User: The target is an MCBG-like protein from Cytophagia.

Target sequence: MKITEDEIIKGQDLDKFLRQSMQFEYCTFKNCDFTQKNPSGITFLECTFVDCDLSGVELVDTGFKEVKFKSCKLMGLRFDQCSKFLLAMNFEDCKLDFSSFYQLNLQGAQVINCSCLQCDFVEAKFSEGSFKNTDLSEATFDRTHLEKVDFSDCQNLLLDPEKNFISGAIIDRDQLPGLLAKYNLIIR

Starting minibinder sequence: MLTRAENKFIRRAAKKLSSDSYSDEDIVEFLLNMADYFDKQGVPPEEQQEVMNEVFSILERRRR

Modelled complex:
Amino acid sequence: MKITEDEIIKGQDLDKFLRQSMQFEYCTFKNCDFTQKNPSGITFLECTFVDCDLSGVELVDTGFKEVKFKSCKLMGLRFDQCSKFLLAMNFEDCKLDFSSFYQLNLQGAQVINCSCLQCDFVEAKFSEGSFKNTDLSEATFDRTHLEKVDFSDCQNLLLDPEKNFISGAIIDRDQLPGLLAKYNLIIR
Amino acid sequence: MLTRAENKFIRRAAKKLSSDSYSDEDIVEFLLNMADYFDKQGVPPEEQQEVMNEVFSILERRRR
Repeated sequence: MKITEDEIIKGQDLDKFLRQSMQFEYCTFKNCDFTQKNPSGITFLECTFVDCDLSGVELVDTGFKEVKFKSCKLMGLRFDQCSKFLLAMNFEDCKLDFSSFYQLNLQGAQVINCSCLQCDFVEAKFSEGSFKNTDLSEATFDRTHLEKVDFSDCQNLLLDPEKNFISGAIIDRDQLPGLLAKYNLIIR
Repeated sequence: MLTRAENKFIRRAAKKLSSDSYSDEDIVEFLLNMADYFDKQGVPPEEQQEVMNEVFSILERRRR
């Protein structure tokens, strides 16, 4: 199987490269539409995705090894189906709505300027990472490792601190009600 | 066969895991995930053993 290295892969060329390779190293995917593709089993090592759409694709044993997503549509993805070995992903300006990170170890991951509507973070590990300036509307956190996570400027944070591991997390003062939601307080 | 990039990344990960920031559970998870990956990629047994020995060597030097 061919290894594709150091390429800039533009949307019109995507099919050609996907037919040739199951392993991409140091590649940049620009303006690529994966929505009708199946990247299962493909390994992306130190790749960057810019202005790409991977919404709804199958990720069974897909390898994301130190991958960066910038300005991508990543809606409805089952990242929990990815290969776990050396899994590392960072997200900037992405739409991750309805995606699952169930039980993934993504310690240190950066999720910056993203939308995470109804994302599943149950039993995930993001310790020492960031959700800076990210909309967490209706995201689920249960037994989630969030130690020292930077939640600065995030929106709609709602989780039970007694059911999650949040020691050392950075929280804006106006996010505190979302940590006390279970008490149904009347806050003025 | 593991690529040159993959071998470099494995060594980097092992060095990171040998620090005090990572638990024994993190190390076990890494080793199990590595073994699963080698099996799925069809890495030859001799290469698997060589890489595993290198990883253990890195972990032992840091944890003595």

Expert: All structures and binding effects here are computed predictions, with no experimental test behind them.

User: After the binder change Asn33Tyr, does it attach to the target better than before?

Expert: No, it is predicted to attach about as before. In the binder's second helix, both asparagine and tyrosine rest against target Lys84 and Phe85, so the larger ring finds no new partner. The starting design remains the parent sequence.

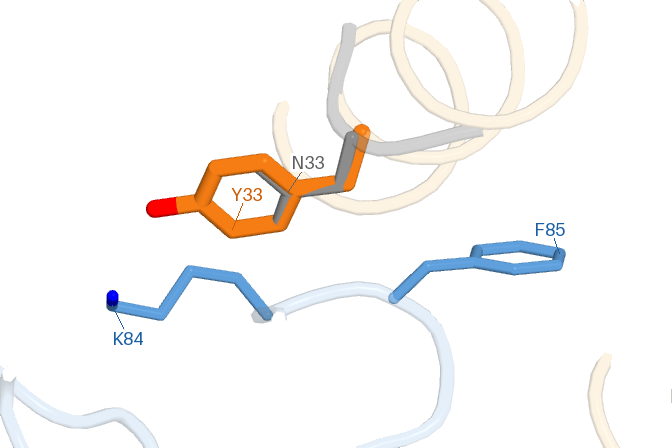
Asn33Tyr beside target Lys84 and Phe85, with the old side chain gray, the new one orange and target residues blue. The close-ups each come from a single predicted structure, whose polar contacts are dashed; the text follows the consensus of the predictions, so the two can differ.

User: I'm tempted to drop Glu6Met. Would that mean missing a better binder?

Expert: Yes, keep it; predicted binding improves. In the first helix, Glu6 hydrogen-bonds to target Gln23, touches Leu45 and forms a salt bridge with Lys65. Methionine gives up the polar links and lies against Leu45 and Lys65, suggesting that a flexible nonpolar chain suits the leucine and the lysine's hydrocarbon stem. Elsewhere, binder Tyr37 switches its hydrogen bond from target Lys65 to Thr43, and binder Asp26 loses its salt bridge to target Lys125. Glu6Met joins the parent sequence.

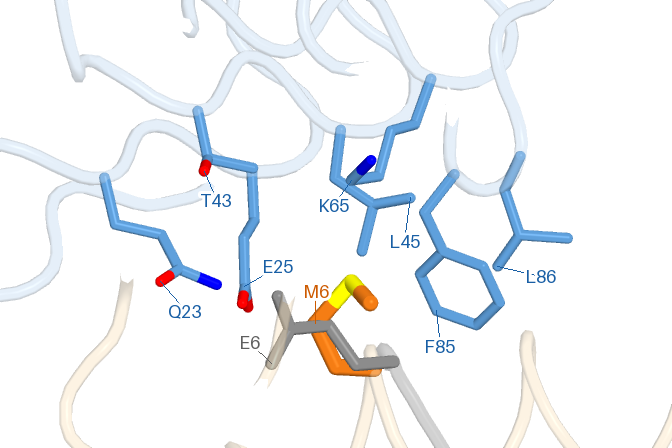
Glu6Met among target residues including Gln23, Leu45 and Lys65.

User: Is the Ile10Thr candidate an improvement over the parent sequence?

Expert: Yes, a predicted improvement, and it carries forward. This first-helix position touches target Phe85 with either side chain, while neighboring binder Phe9 trades target Lys65 and Leu86 for Glu46. The smaller threonine may let the helix settle differently, though the contacts do not clearly explain the gain.

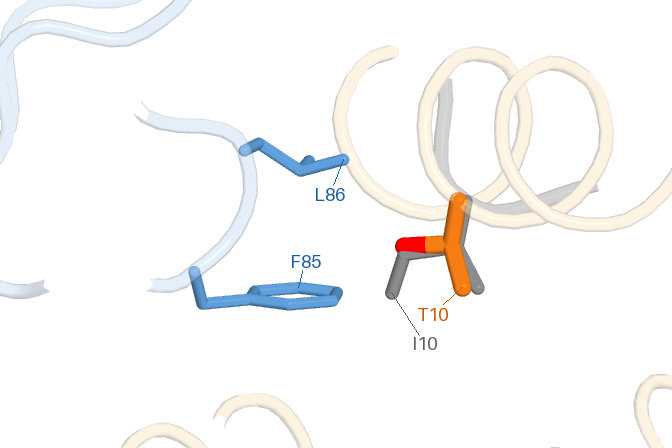
Ile10Thr beside target Phe85 and Leu86.

User: So if I introduce Asp26Tyr, does binding go down?

Expert: Yes, predicted binding drops sharply. Asp26, in the second helix, only grazes target Lys125 in the parent, and the candidate has no reliable bound arrangement from which to read contacts. Replacing a small acid near that lysine with a bulky neutral ring may cost electrostatic attraction or cause crowding. Asp26 stays.

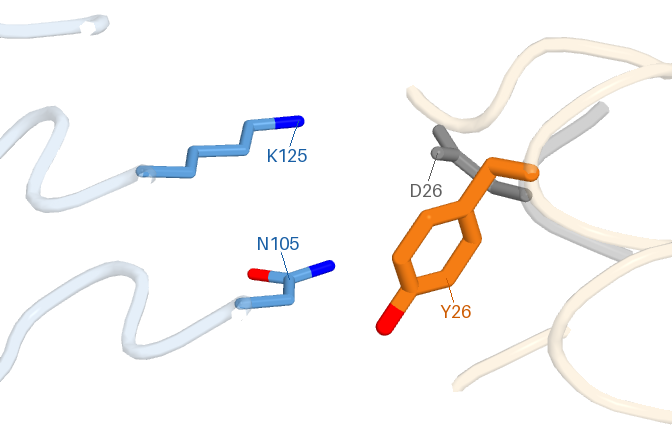
Asp26Tyr overlaid on the parent's pose, with target Asn105 and Lys125.

User: Would Asn33Ile disrupt binding to the target?

Expert: Yes, severe disruption is predicted. Asn33 lies against target Lys84 and Phe85, but with isoleucine the binder cannot be placed with confidence. Since tyrosine is tolerated in the starting design, size alone is an unlikely cause; branching close to the backbone may fit poorly here. The change is left out.

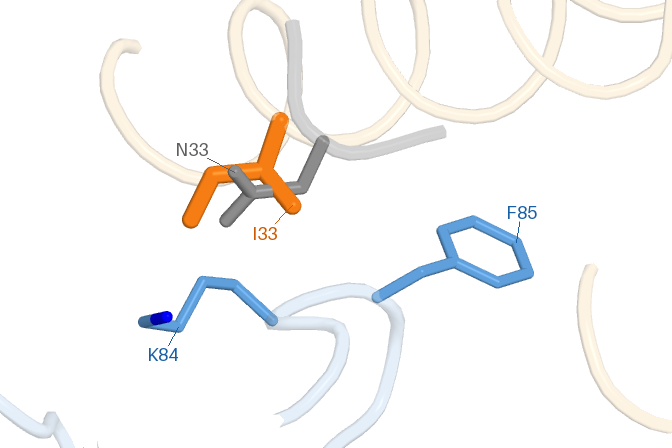
Asn33Ile with target Lys84 and Phe85.

User: Is binding enhanced by Phe9Leu?

Expert: Yes, modeled binding is enhanced. In the first helix, Phe9 meets target Tyr26, Leu45, Glu46 and Glu66, whereas leucine meets Leu45, Lys65, Glu66 and Leu86. The smaller aliphatic chain may nest better between the two target leucines. Binder Ala5 also regains contact with target Leu45, and a binder loop reaches target Gln107 through a Ser21 backbone hydrogen bond and Tyr22 packing. The parent sequence now includes Phe9Leu.

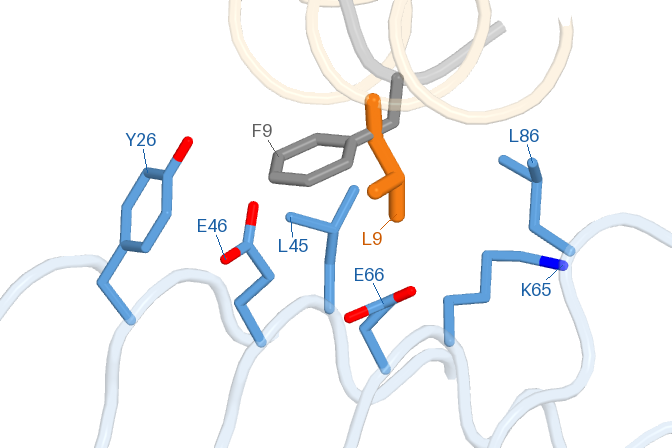
Phe9Leu among target Tyr26, Leu45, Glu46, Lys65, Glu66 and Leu86.

User: With Thr3Ser, does the binder attach better than before?

Expert: No, about as before, by the prediction. Thr3, in the binder's opening loop, hydrogen-bonds to target Glu25 and leans against it. Serine loses the packing but keeps the bond, suggesting that threonine's methyl group adds little. The parent keeps Thr3.

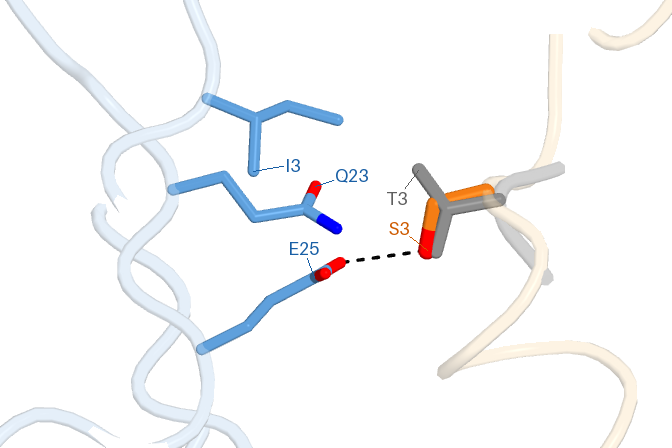
Thr3Ser near target Ile3, Gln23 and Glu25.

User: If I leave Gln49Arg off the panel, am I missing a better binder?

Expert: No, it is expected to bind about the same. Neither side chain at this third-helix position makes a lasting contact with the target, so the added charge has no evident partner there. Gln49 stays.

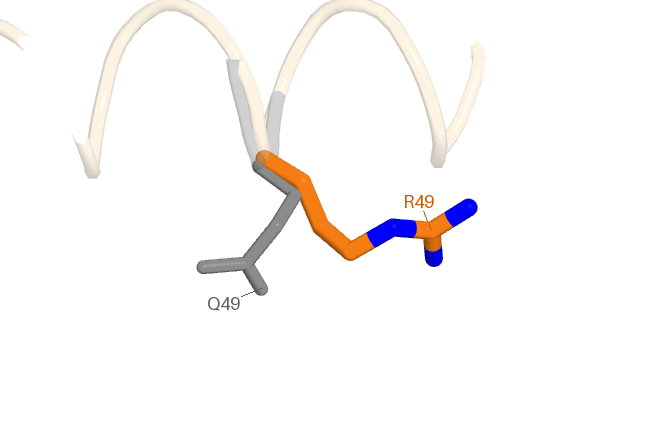
Gln49Arg, with no target residue close enough to draw.

User: Does Met6Tyr improve on the parent sequence?

Expert: No, it is a large step backward in predicted binding. Tyrosine keeps methionine's contacts with target Leu45 and Lys65 and adds Gln23, Thr43, Phe85 and Leu86. Touching more residues need not mean fitting better: the rigid ring may crowd a space that methionine can adapt to. Met6 is retained.

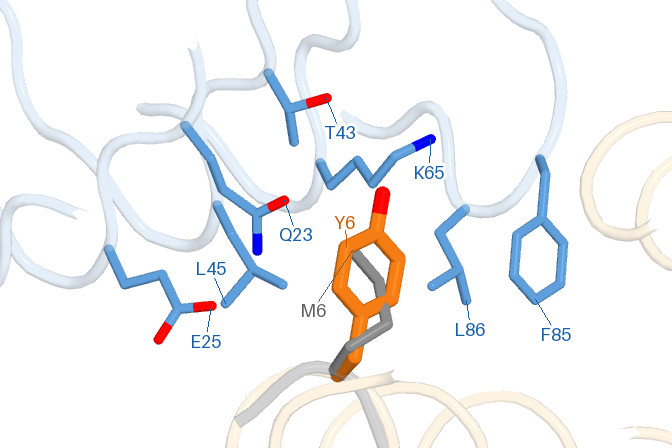
Met6Tyr among target residues including Thr43, Leu45, Lys65 and Phe85.

User: If I introduce Asn33Lys, does binding go down?

Expert: Yes, computed binding falls steeply. The parent's Asn33 sits against target Lys84 and Phe85, while this candidate's placement is too uncertain to describe. Repulsion between the new positive charge and Lys84 is one plausible cause. Asn33 remains.

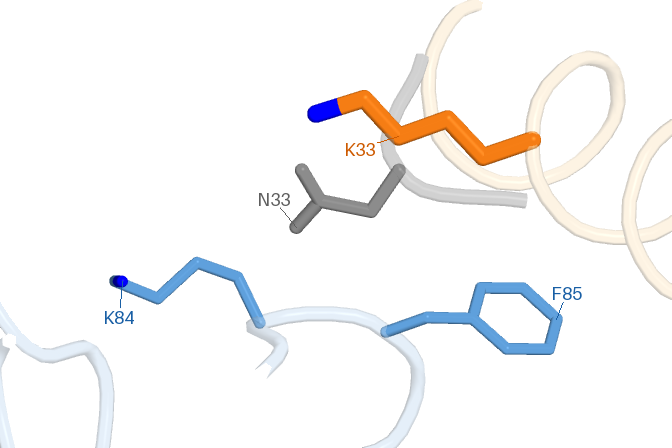
Asn33Lys with target Lys84 and Phe85.

User: Would Thr10Lys disrupt binding?

Expert: Yes, it is predicted to disrupt binding badly. Threonine touches target Phe85, but lysine finds no steady partner and the binder shifts. Binder Thr3 and Ala5 lose target Glu25 and Tyr26, respectively. Binder Lys8 gains a salt bridge to Glu25, but binder Asp36 approaches the like-charged target Asp61. A long, charged chain seems ill suited to this spot beside an aromatic ring, and Thr10 stays.

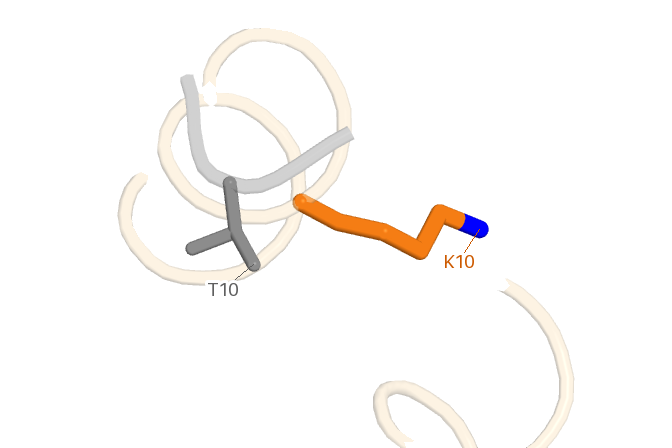
Thr10Lys, with the parent overlaid on the candidate's pose and no target residue close enough to draw.

User: Is binding enhanced in the Met34Leu candidate?

Expert: No, predicted binding is greatly diminished. Both side chains touch target Phe85 from the second helix, but other links disappear: binder Arg12 to target Glu66, binder Ser21 to target Gln107, and binder Asp26 to target Asn105. Branched leucine may seat the ring differently, with effects across the interface. The parent keeps Met34.

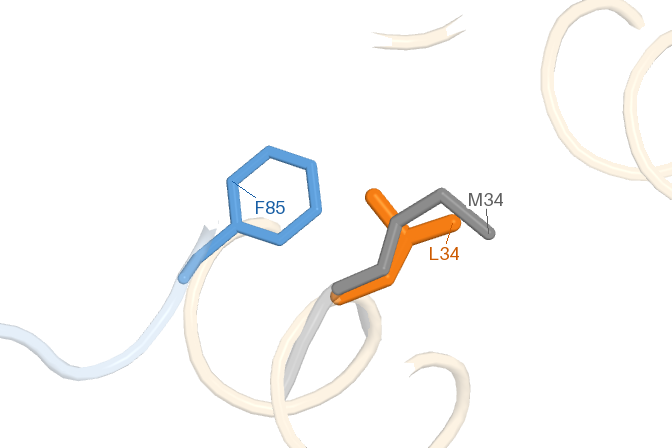
Met34Leu beside target Phe85.

User: Does the binder attach better after Tyr37His?

Expert: No, it is predicted to attach less well. Tyr37, in the second helix, spans target Lys65 and Phe85, while histidine reaches only Phe85. The smaller, more polar ring probably covers this surface less fully. Tyr37 stays.

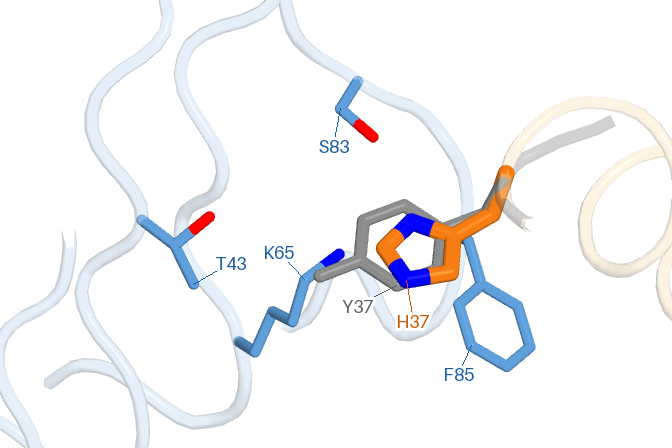
Tyr37His with target Thr43, Lys65, Ser83 and Phe85.

User: Would dropping Arg63Asn mean missing a better binder?

Expert: No, its modeled binding is about the same. This position lies in the binder's tail, where neither arginine nor asparagine steadily engages the target. The parent sequence is unchanged.

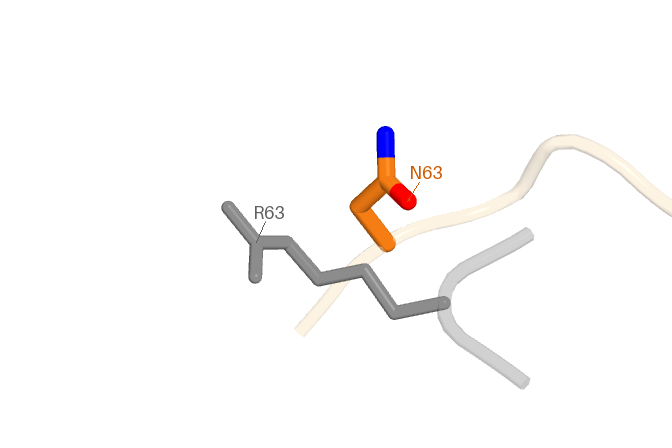
Arg63Asn, with no target residue near enough to show.

User: Is Phe30Leu an improvement over the parent sequence?

Expert: No, the prediction is a major step backward. From the second helix, Phe30 presses against target Phe85 and Leu86; leucine keeps only Phe85. The binder shifts, its Thr3 and Ala5 losing target Glu25 and Tyr26, while its Lys8 gains salt bridges to target Glu5 and Glu25. The broad aromatic ring may be what holds the original alignment, and Phe30 is retained.

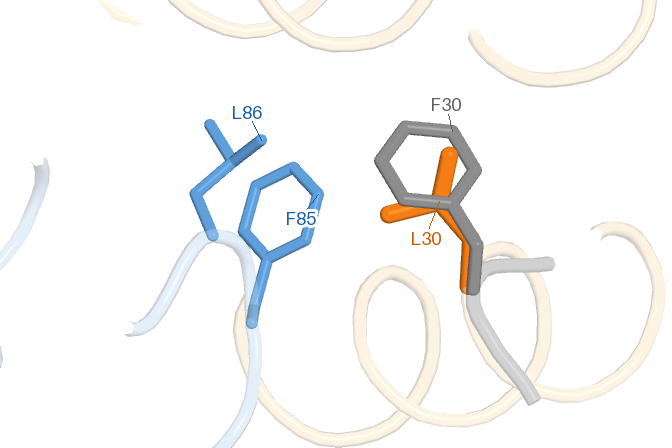
Phe30Leu beside target Phe85 and Leu86.

User: So with Lys40Arg, does binding go down?

Expert: No, it holds steady in the prediction. Either residue at this second-helix position forms a salt bridge with target Asp61, so the two shapes of positive side chain appear interchangeable. Lys40 stays.

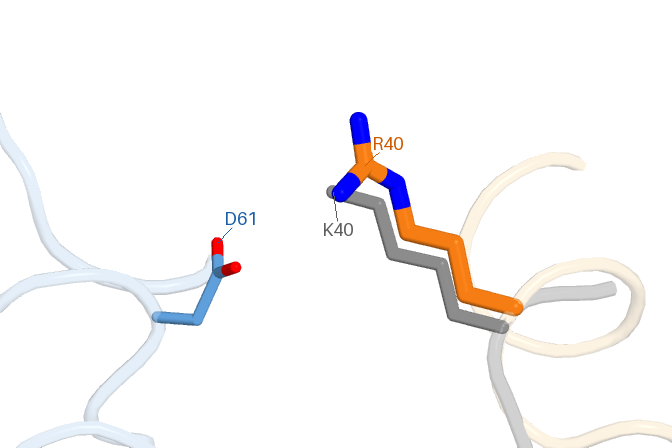
Lys40Arg beside target Asp61.

User: Would Thr10Gly disrupt binding?

Expert: Yes, modeled binding is heavily disrupted. Glycine loses threonine's contact with target Phe85, and the binder moves. Its Leu9 and Ala13 now meet that ring, while its Thr3 and Ala5 let go of target Glu25 and Tyr26. Removing the side chain probably leaves a gap, and glycine may also loosen the helix. The change is not kept.

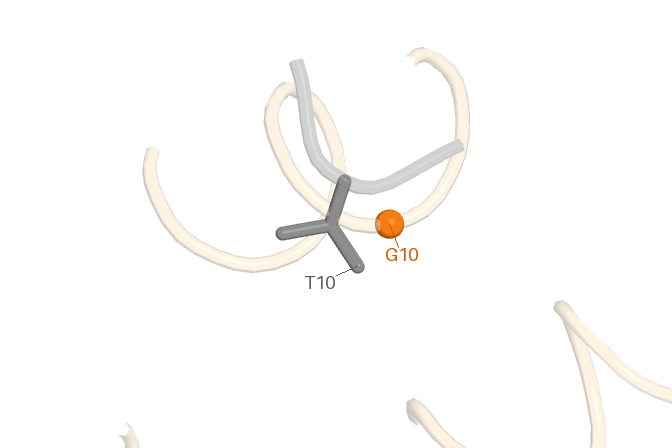
Thr10Gly, with the parent overlaid on the candidate's pose and no target residue near enough to show.

User: Is binding enhanced by Phe38Arg?

Expert: No, predicted binding is diminished. Phe38, in the second helix, only brushes target Phe85, and arginine makes no lasting target contact. That small difference explains little; the phenylalanine may instead support the binder's own hydrophobic packing. Phe38 remains.

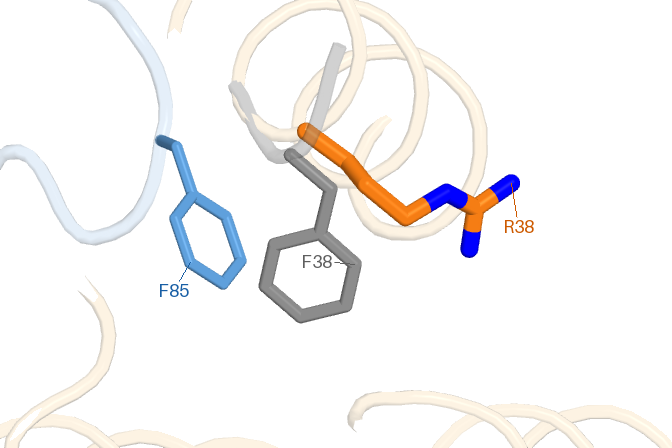
Phe38Arg with target Phe85.

User: Which candidate is best overall?

Expert: The one combining Glu6Met, Ile10Thr and Phe9Leu. It is predicted to bind far better than the starting design, and its interface is modeled with confidence.

Final sequence: MLTRAMNKLTRRAAKKLSSDSYSDEDIVEFLLNMADYFDKQGVPPEEQQEVMNEVFSILERRRR

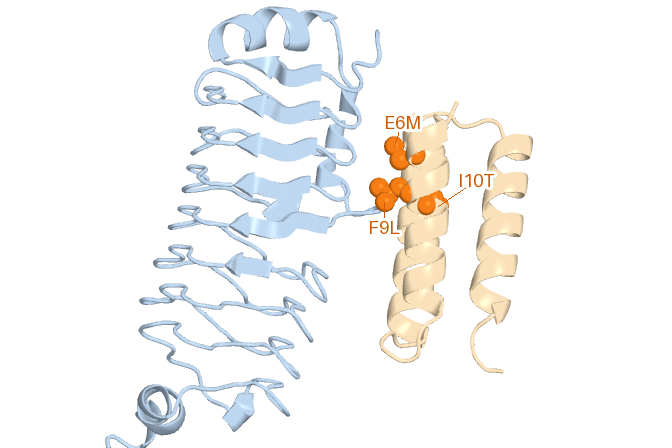
The final complex, with the target pale blue, the binder pale orange and the Glu6Met, Phe9Leu and Ile10Thr side chains as orange spheres.

User: What does this target want from a binder?

Expert: The predictions favor closely fitted, uncharged side chains around target Phe85 and Leu86 and the nearby Leu45 and Lys65. On the binder's first helix, that means flexible methionine at 6, leucine at 9 and compact threonine at 10. On the second, it means aromatic Phe30 and Tyr37, unbranched Met34, and asparagine at 33, where tyrosine is also tolerated in the starting design.

Polar contacts surround this center. Binder Arg12 pairs with target Glu46 and Glu66, binder Asp26 with target Lys125 and Asn105, and the binder's Ser21 backbone with target Gln107. Threonine or serine at binder position 3 serves target Glu25, and lysine or arginine at 40 serves target Asp61.

The predictions disfavor tyrosine at binder positions 6 and 26, lysine or glycine at 10, leucine at 30 and 34, isoleucine or lysine at 33, histidine at 37 and arginine at 38. The changes away from the interface, at 49 and 63, make little difference. Around target Phe85, shape appears to matter as much as hydrophobicity, since even a conservative swap can cost much of the predicted binding.